The starting design is a 121-residue nanobody (VHH) directed at Septum-promoting GTP-binding protein 1.

Target sequence: MEDQPQHSVALKIGLIGDSQIGKTSLMVKYVEGTFDEDYIQTLGVNFMEKQISIRNTSITFSIWDLGGQKEFINMLPLVSNDAVAILFMFDLTRKSTLNSIKEWYRQARGFNRTAIPFLVGTKYDQFIDLPMEDQAEITLQALKFGRAMKAPIIFTSTSKSINVQKIFKVILSKAFDLKLNIPEITNVGEPILIYQST

Starting nanobody: EVQLVESGGGLVQPGGSLTLSCAASGSTFGLQEMAWYRQAPGKKRELVAGISSNGIANYMDSVKGRFTISRDNAKNSVYLQMNSLRAEDTAVYYCTAQVRRRGLLYTLLYWGQGTLVTVSS

Predicted structure:
Amino acid sequence: MEDQPQHSVALKIGLIGDSQIGKTSLMVKYVEGTFDEDYIQTLGVNFMEKQISIRNTSITFSIWDLGGQKEFINMLPLVSNDAVAILFMFDLTRKSTLNSIKEWYRQARGFNRTAIPFLVGTKYDQFIDLPMEDQAEITLQALKFGRAMKAPIIFTSTSKSINVQKIFKVILSKAFDLKLNIPEITNVGEPILIYQST
Amino acid sequence: EVQLVESGGGLVQPGGSLTLSCAASGSTFGLQEMAWYRQAPGKKRELVAGISSNGIANYMDSVKGRFTISRDNAKNSVYLQMNSLRAEDTAVYYCTAQVRRRGLLYTLLYWGQGTLVTVSS
């Protein structure tokens, strides 16, 4: 082992939201760099881990993906407990999944009041094909929820690799109180990336 | 400041069983998740099982139903009961502990030196 870090740290991250919104796909994309095109419903909890090194610190992301079906709600404490960040995820093409965020947030806060909440929209590559009035409606509602949660708001595409890596850069920034030089994206129709207003 | 000592590794036949033990000592205030990782020759280190401070366990798919993780918080110890062992379970097994110090949003991650498990006929 040529480079020994001075210390190792871990960041537990929970992925929470309705089923079939791409939570597992985002986790796999970040950890392995691949995109799963097959439909696979998450049964229970999935776990993956990614290690990165920054200067003299080894950082382990421990990523916990909760299946979105209601029978898995009893596993919410496993995903939420001790998490540094919780990604409240919805499908940009299905407004009902955004409407579900209020209840997901309320229940997760029952188990973890200190995690940094993130509001993450998925399938941006399909979202841009919706009528502009639908894009504006969904975007403005997401901005409202993100403001109420005091959460970073990030629209992503796993298949096109849009903003997937930036989620984890923002998590690092907030966990270690570091500055990021990534420009925000705030306009309707663009892949929203808002994180500076803590 | 946290030391982890593993024990219980050894040579076992396929279908056999082993129990791994790991005790944490030192500055254990704020101890949270404990876990077992393994590393087979030529492979990346992978999580086998973890257990939260309040006793909630998780397992990698290939060991579900065969391995059981447990902890004794009074002894700051974690255990891995390994049943129905297979050749592909051969690896060095490492204990880990995560400790959250006051004021930090991340945890400090400590590793043991490892204990070898060999499954061979």

Residues are numbered sequentially along each chain, not by an antibody scheme. Nothing here is measured in a lab: every structure and outcome is a computed prediction.

The binder's CDR3 runs alongside a target strand, with T107 and L109 forming backbone hydrogen bonds to target A10 and S8, respectively. Binder Y106 rests on target V9 and F176, and binder L105 on target A175. In CDR2, I56 lies against target P77 and L78, and N58 against target W64. Binder Q32 and R100 meet target D82, while framework residues Y37 and L47 engage target E49 and F47. Each mutant is compared with the best design so far, called the parent sequence.

## Mutant 1: Q32->Y/L108->R

With the parent sequence as the baseline, Q32->Y/L108->R sharply lowers predicted affinity. In the parent, Q32 of CDR1 leans on target D82, and L108 of CDR3 only grazes target S8 and V9. The mutant cannot be placed reliably, so contacts do not reveal which mutation is responsible. Neither is kept.

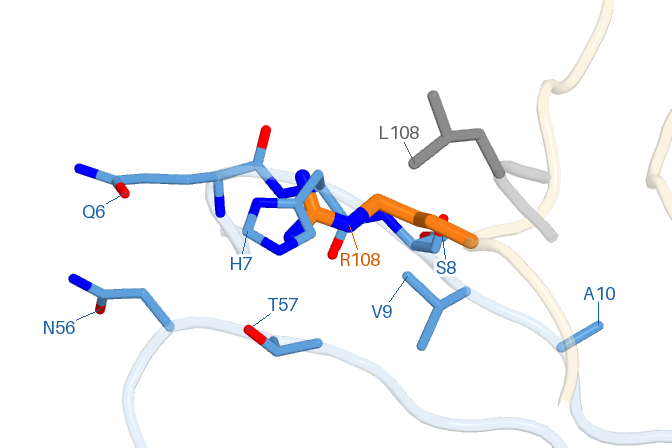
L108->R laid onto the parent's pose near target H7, S8 and V9, with the old side chain gray, the new one orange and target residues blue. The close-ups each come from a single predicted structure, whose polar contacts are dashed; the description keeps to bonds found in a majority of the models.

## Mutant 2: Q32->N

In the modelled complex, Q32->N is an affinity-neutral change. The shorter amide hydrogen-bonds to target D82, and binder R100 trades its bond to that residue's backbone for a salt bridge. Binder I56 loses contact with target P77. These shifts may cancel out, and Q32 stays.

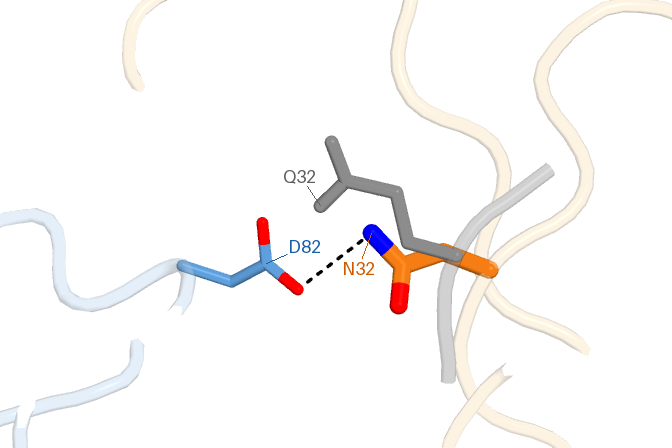
Q32->N beside target D82.

## Mutant 3: S53->A

With S53->A, predicted binding suffers. This CDR2 serine only brushes target D82, yet removing its hydroxyl leaves the binder's placement uncertain. So light a contact does not explain the loss. S53 is retained.

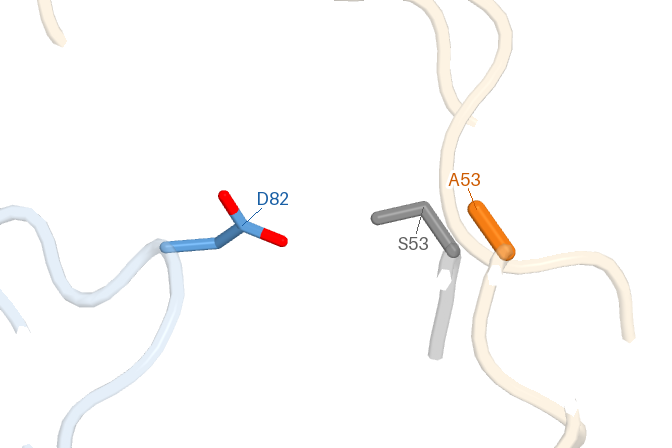
S53->A near target D82.

## Mutant 4: L108->N

Relative to the parent sequence, L108->N keeps predicted affinity near baseline. Leucine hardly engages target S8 and V9, whereas asparagine hydrogen-bonds to target H7. The position appears to accept a polar group, though the new bond may merely replace one to water. The mutation is not adopted.

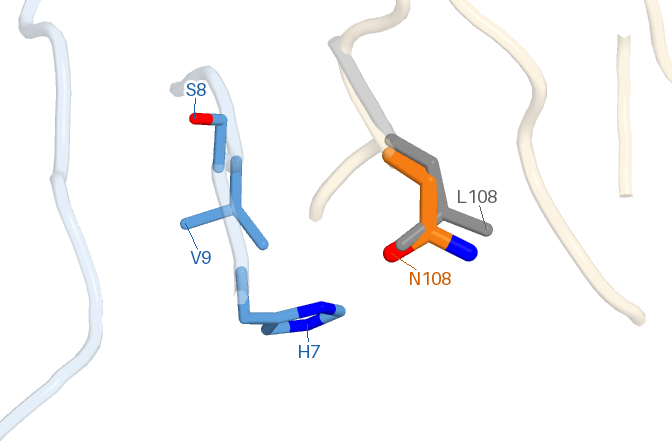
L108->N with target H7, S8 and V9.

## Mutant 5: N58->F

For the computed complex, N58->F is a strongly affinity-enhancing change. Asparagine sits against target W64, while phenylalanine keeps that contact and also reaches target L78. An aromatic ring plausibly covers these hydrophobic side chains better than a small amide, outweighing the lost contact between binder I56 and target P77. F58 joins the parent sequence.

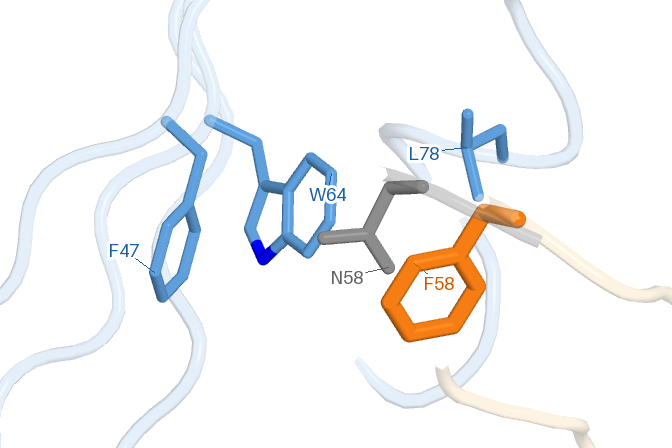
N58->F among target F47, W64 and L78.

## Mutant 6: S52->Q

As for S52->Q, predicted binding improves greatly. Serine at this CDR2 position has no consistent partner on the target. Glutamine lies against target L78 and N81, hydrogen-bonding to N81 and to the L78 backbone. Its extra length probably brings an amide to polar groups that serine cannot reach. Q52 is carried forward with F58.

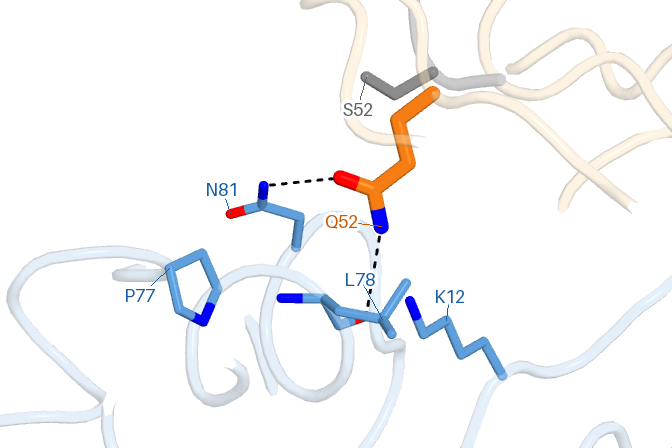
S52->Q with target K12, P77, L78 and N81.

## Mutant 7: Q52->V/L108->Q

Against the parent sequence, Q52->V/L108->Q lowers expected affinity by a wide margin. Valine, short and nonpolar, gives up both hydrogen bonds and only skims target N81 and D82. Binder Q108 stays as loosely engaged with target S8 and V9 as leucine is. The contacts point toward position 52, but the pair does not isolate it. Both mutations are dropped.

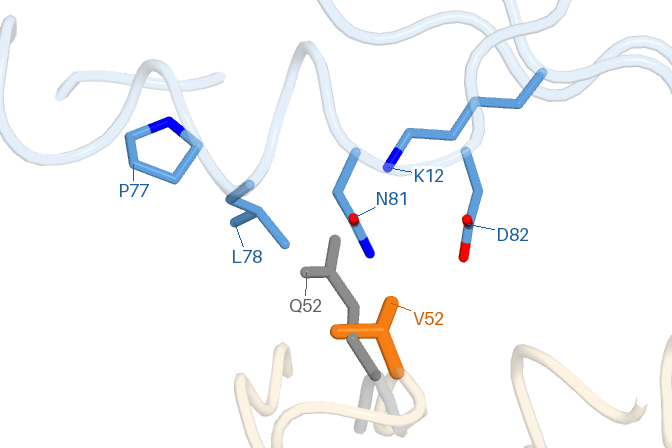
Q52->V near target L78, N81 and D82.

## Mutant 8: Y106->L/L109->N

In the predicted complex, Y106->L/L109->N is a severely affinity-reducing change. The parent's Y106 now covers target V9, L11 and F176, and its L109 lies along target S8 and V9. The mutant has no dependable binding geometry. Losing an aromatic ring and a nonpolar side chain together may loosen CDR3 from the target strand. The parent sequence stands.

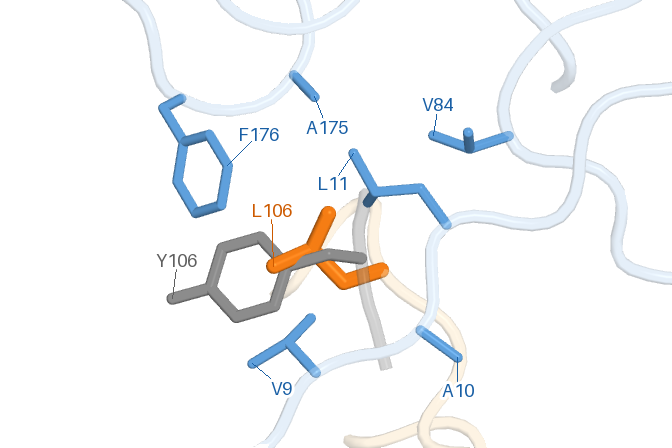
Y106->L among target V9, L11 and F176.

## Mutant 9: F58->L

With F58->L, modelled binding suffers badly. Leucine keeps target W64 and picks up target F47 but loses target L78. Binder Q52 also loses its packing against that leucine and its hydrogen bond to target N81. Hydrophobicity alone seems insufficient here, and the ring may help seat the neighbouring glutamine. F58 stays.

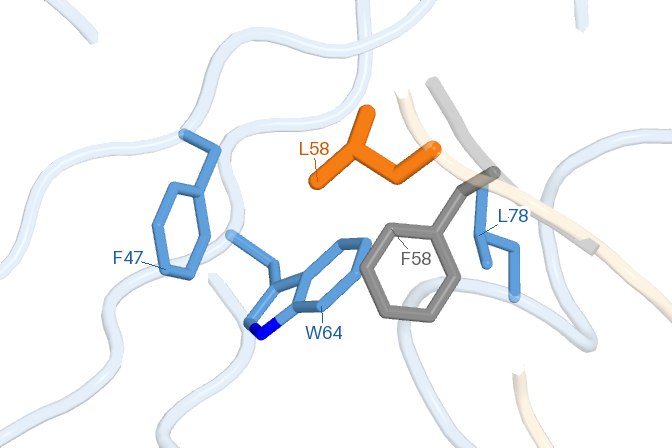
F58->L with target F47, W64 and L78.

## Mutant 10: F58->T/L109->E

Compared with the parent sequence, F58->T/L109->E greatly lowers computed affinity. It removes the ring from target W64 and L78 and puts a charge where leucine meets target S8 and V9. Either could disrupt nonpolar packing, but there is no trustworthy pose to examine. Neither mutation is retained.

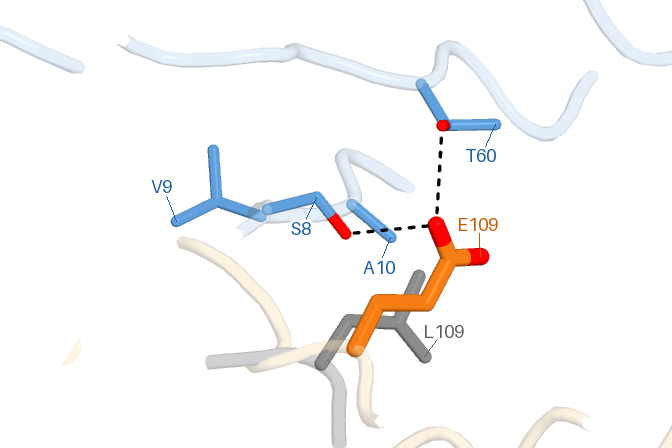
L109->E near target S8, V9, A10 and T60.

## Mutant 11: Y106->M/L109->Y

For the complex as modelled, Y106->M/L109->Y is a strongly affinity-reducing change. Flexible methionine replaces the ring on target V9, L11 and F176, and a bulkier residue replaces leucine beside target S8. The binder's position becomes uncertain. Shape may matter at these sites, although the two effects cannot be separated. The parent sequence is unchanged.

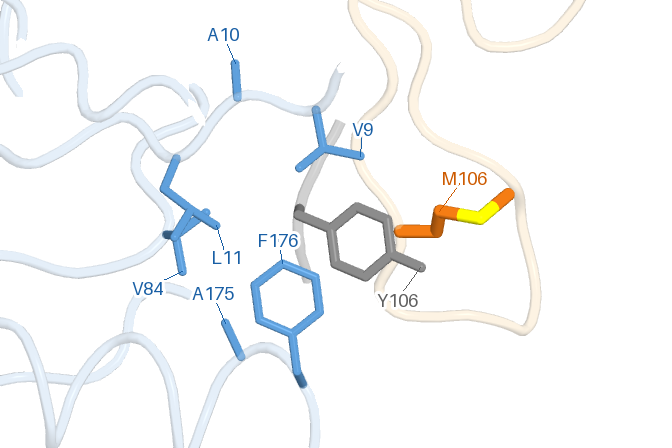
Y106->M laid onto the parent's pose near target V9, L11 and F176.

## Mutant 12: Q32->Y

With Q32->Y alone, predicted binding suffers heavily. Tyrosine still rests on target D82, and binder R100 gains a salt bridge there, but binder Q52 loses its hydrogen bond to target N81. Since asparagine is tolerated at position 32, the ring may be too bulky for this polar loop. It could also contribute to the loss in mutant 1. Q32 is kept.

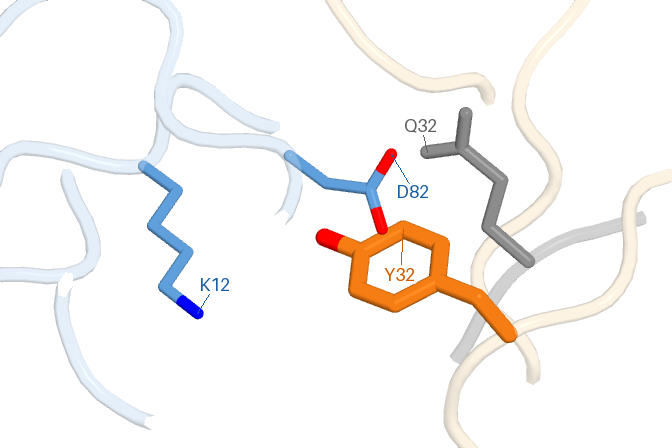
Q32->Y beside target K12 and D82.

## Mutant 13: Y106->R/L109->F

Taking the parent sequence as the baseline, Y106->R/L109->F steeply lowers predicted affinity. Arginine brings a charge to the position facing hydrophobic target V9, L11 and F176, while phenylalanine adds bulk beside target S8. Both are plausible mismatches, but no reliable pose emerges to check them. The pair is discarded.

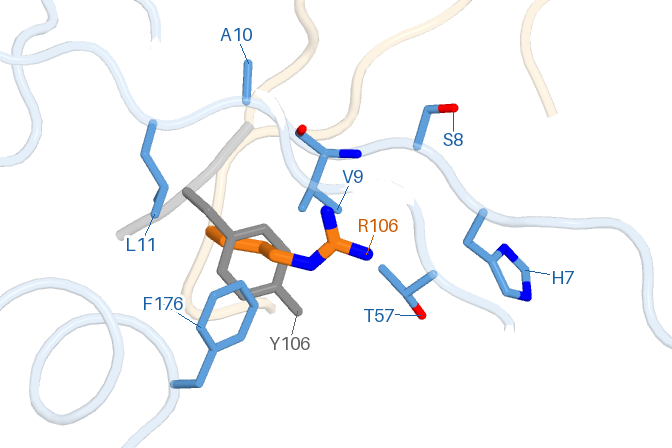
Y106->R laid onto the parent's pose near target V9, L11 and F176.

## Mutant 14: L109->F

In the computed complex, L109->F alone is an affinity-reducing change. Phenylalanine preserves the backbone pairing with target S8, adds another hydrogen bond to it and extends its packing to target A10 and T60, so the contacts do not explain the decline. The loss is milder than in mutant 13, suggesting that Y106->R carries its own cost. L109 stays.

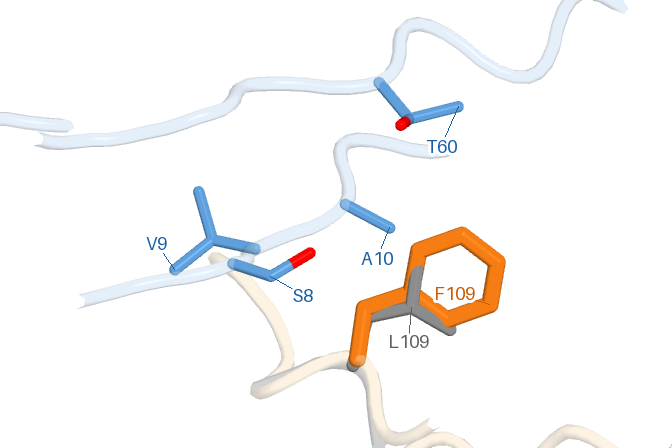
L109->F with target S8, V9, A10 and T60.

## Mutant 15: N54->S/L108->E

In the case of N54->S/L108->E, predicted binding improves. Binder position 54 makes only glancing contact with target N81 before and after. At position 108, glutamate settles against target H7, where leucine merely skirts target S8 and V9. An acidic side chain may suit the histidine, but neither mutation is tested alone, so the gain belongs to the pair. Both are kept.

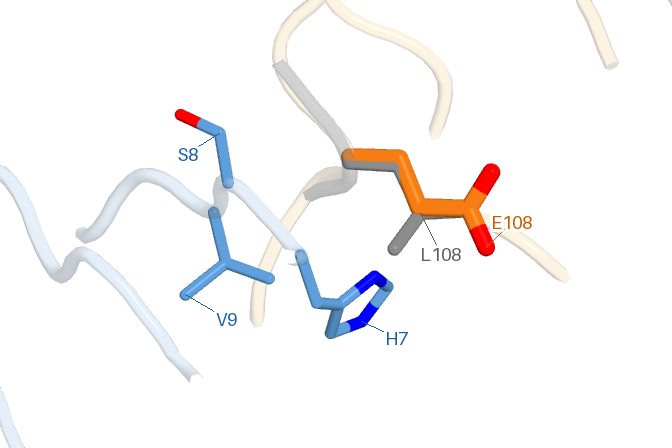
L108->E beside target H7, S8 and V9.

## The resulting design

The best design overall is S52->Q/N54->S/N58->F/L108->E. It has a confidently modelled interface and is predicted to bind far better than the starting nanobody.

Final sequence: EVQLVESGGGLVQPGGSLTLSCAASGSTFGLQEMAWYRQAPGKKRELVAGIQSSGIAFYMDSVKGRFTISRDNAKNSVYLQMNSLRAEDTAVYYCTAQVRRRGLLYTELYWGQGTLVTVSS

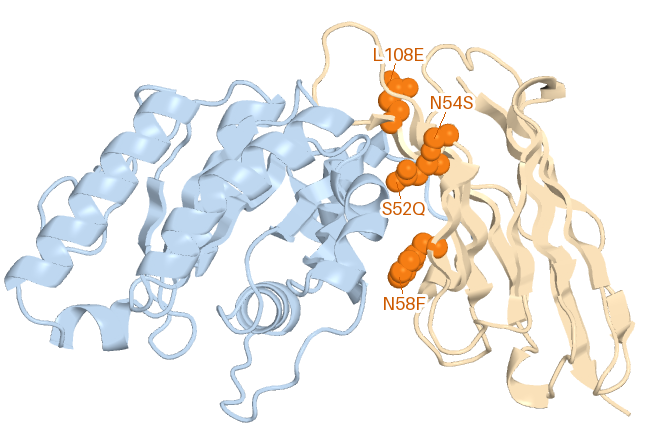
The whole final complex, with the target pale blue, the binder pale orange and side chains that differ from the start as orange spheres.

## What the target wants

The predictions favor a CDR2 with an aromatic ring at position 58, spanning target W64 and L78, and a long amide at position 52, reaching target N81 and the L78 backbone. These give the clearest individual gains. They also favor keeping CDR3 paired with the target strand at S8 and A10, with binder Y106 over target V9, L11 and F176 and leucine at binder position 109. Evidence for Y106 comes only from double mutants.

Near target D82, the predictions favor glutamine or asparagine at binder position 32 and serine at 53. Binder position 108 tolerates asparagine, and glutamate there is favored together with S54. The single mutations to avoid are Q32->Y, S53->A, F58->L and L109->F, and every joint replacement of Y106 and L109 tried is also strongly disfavored.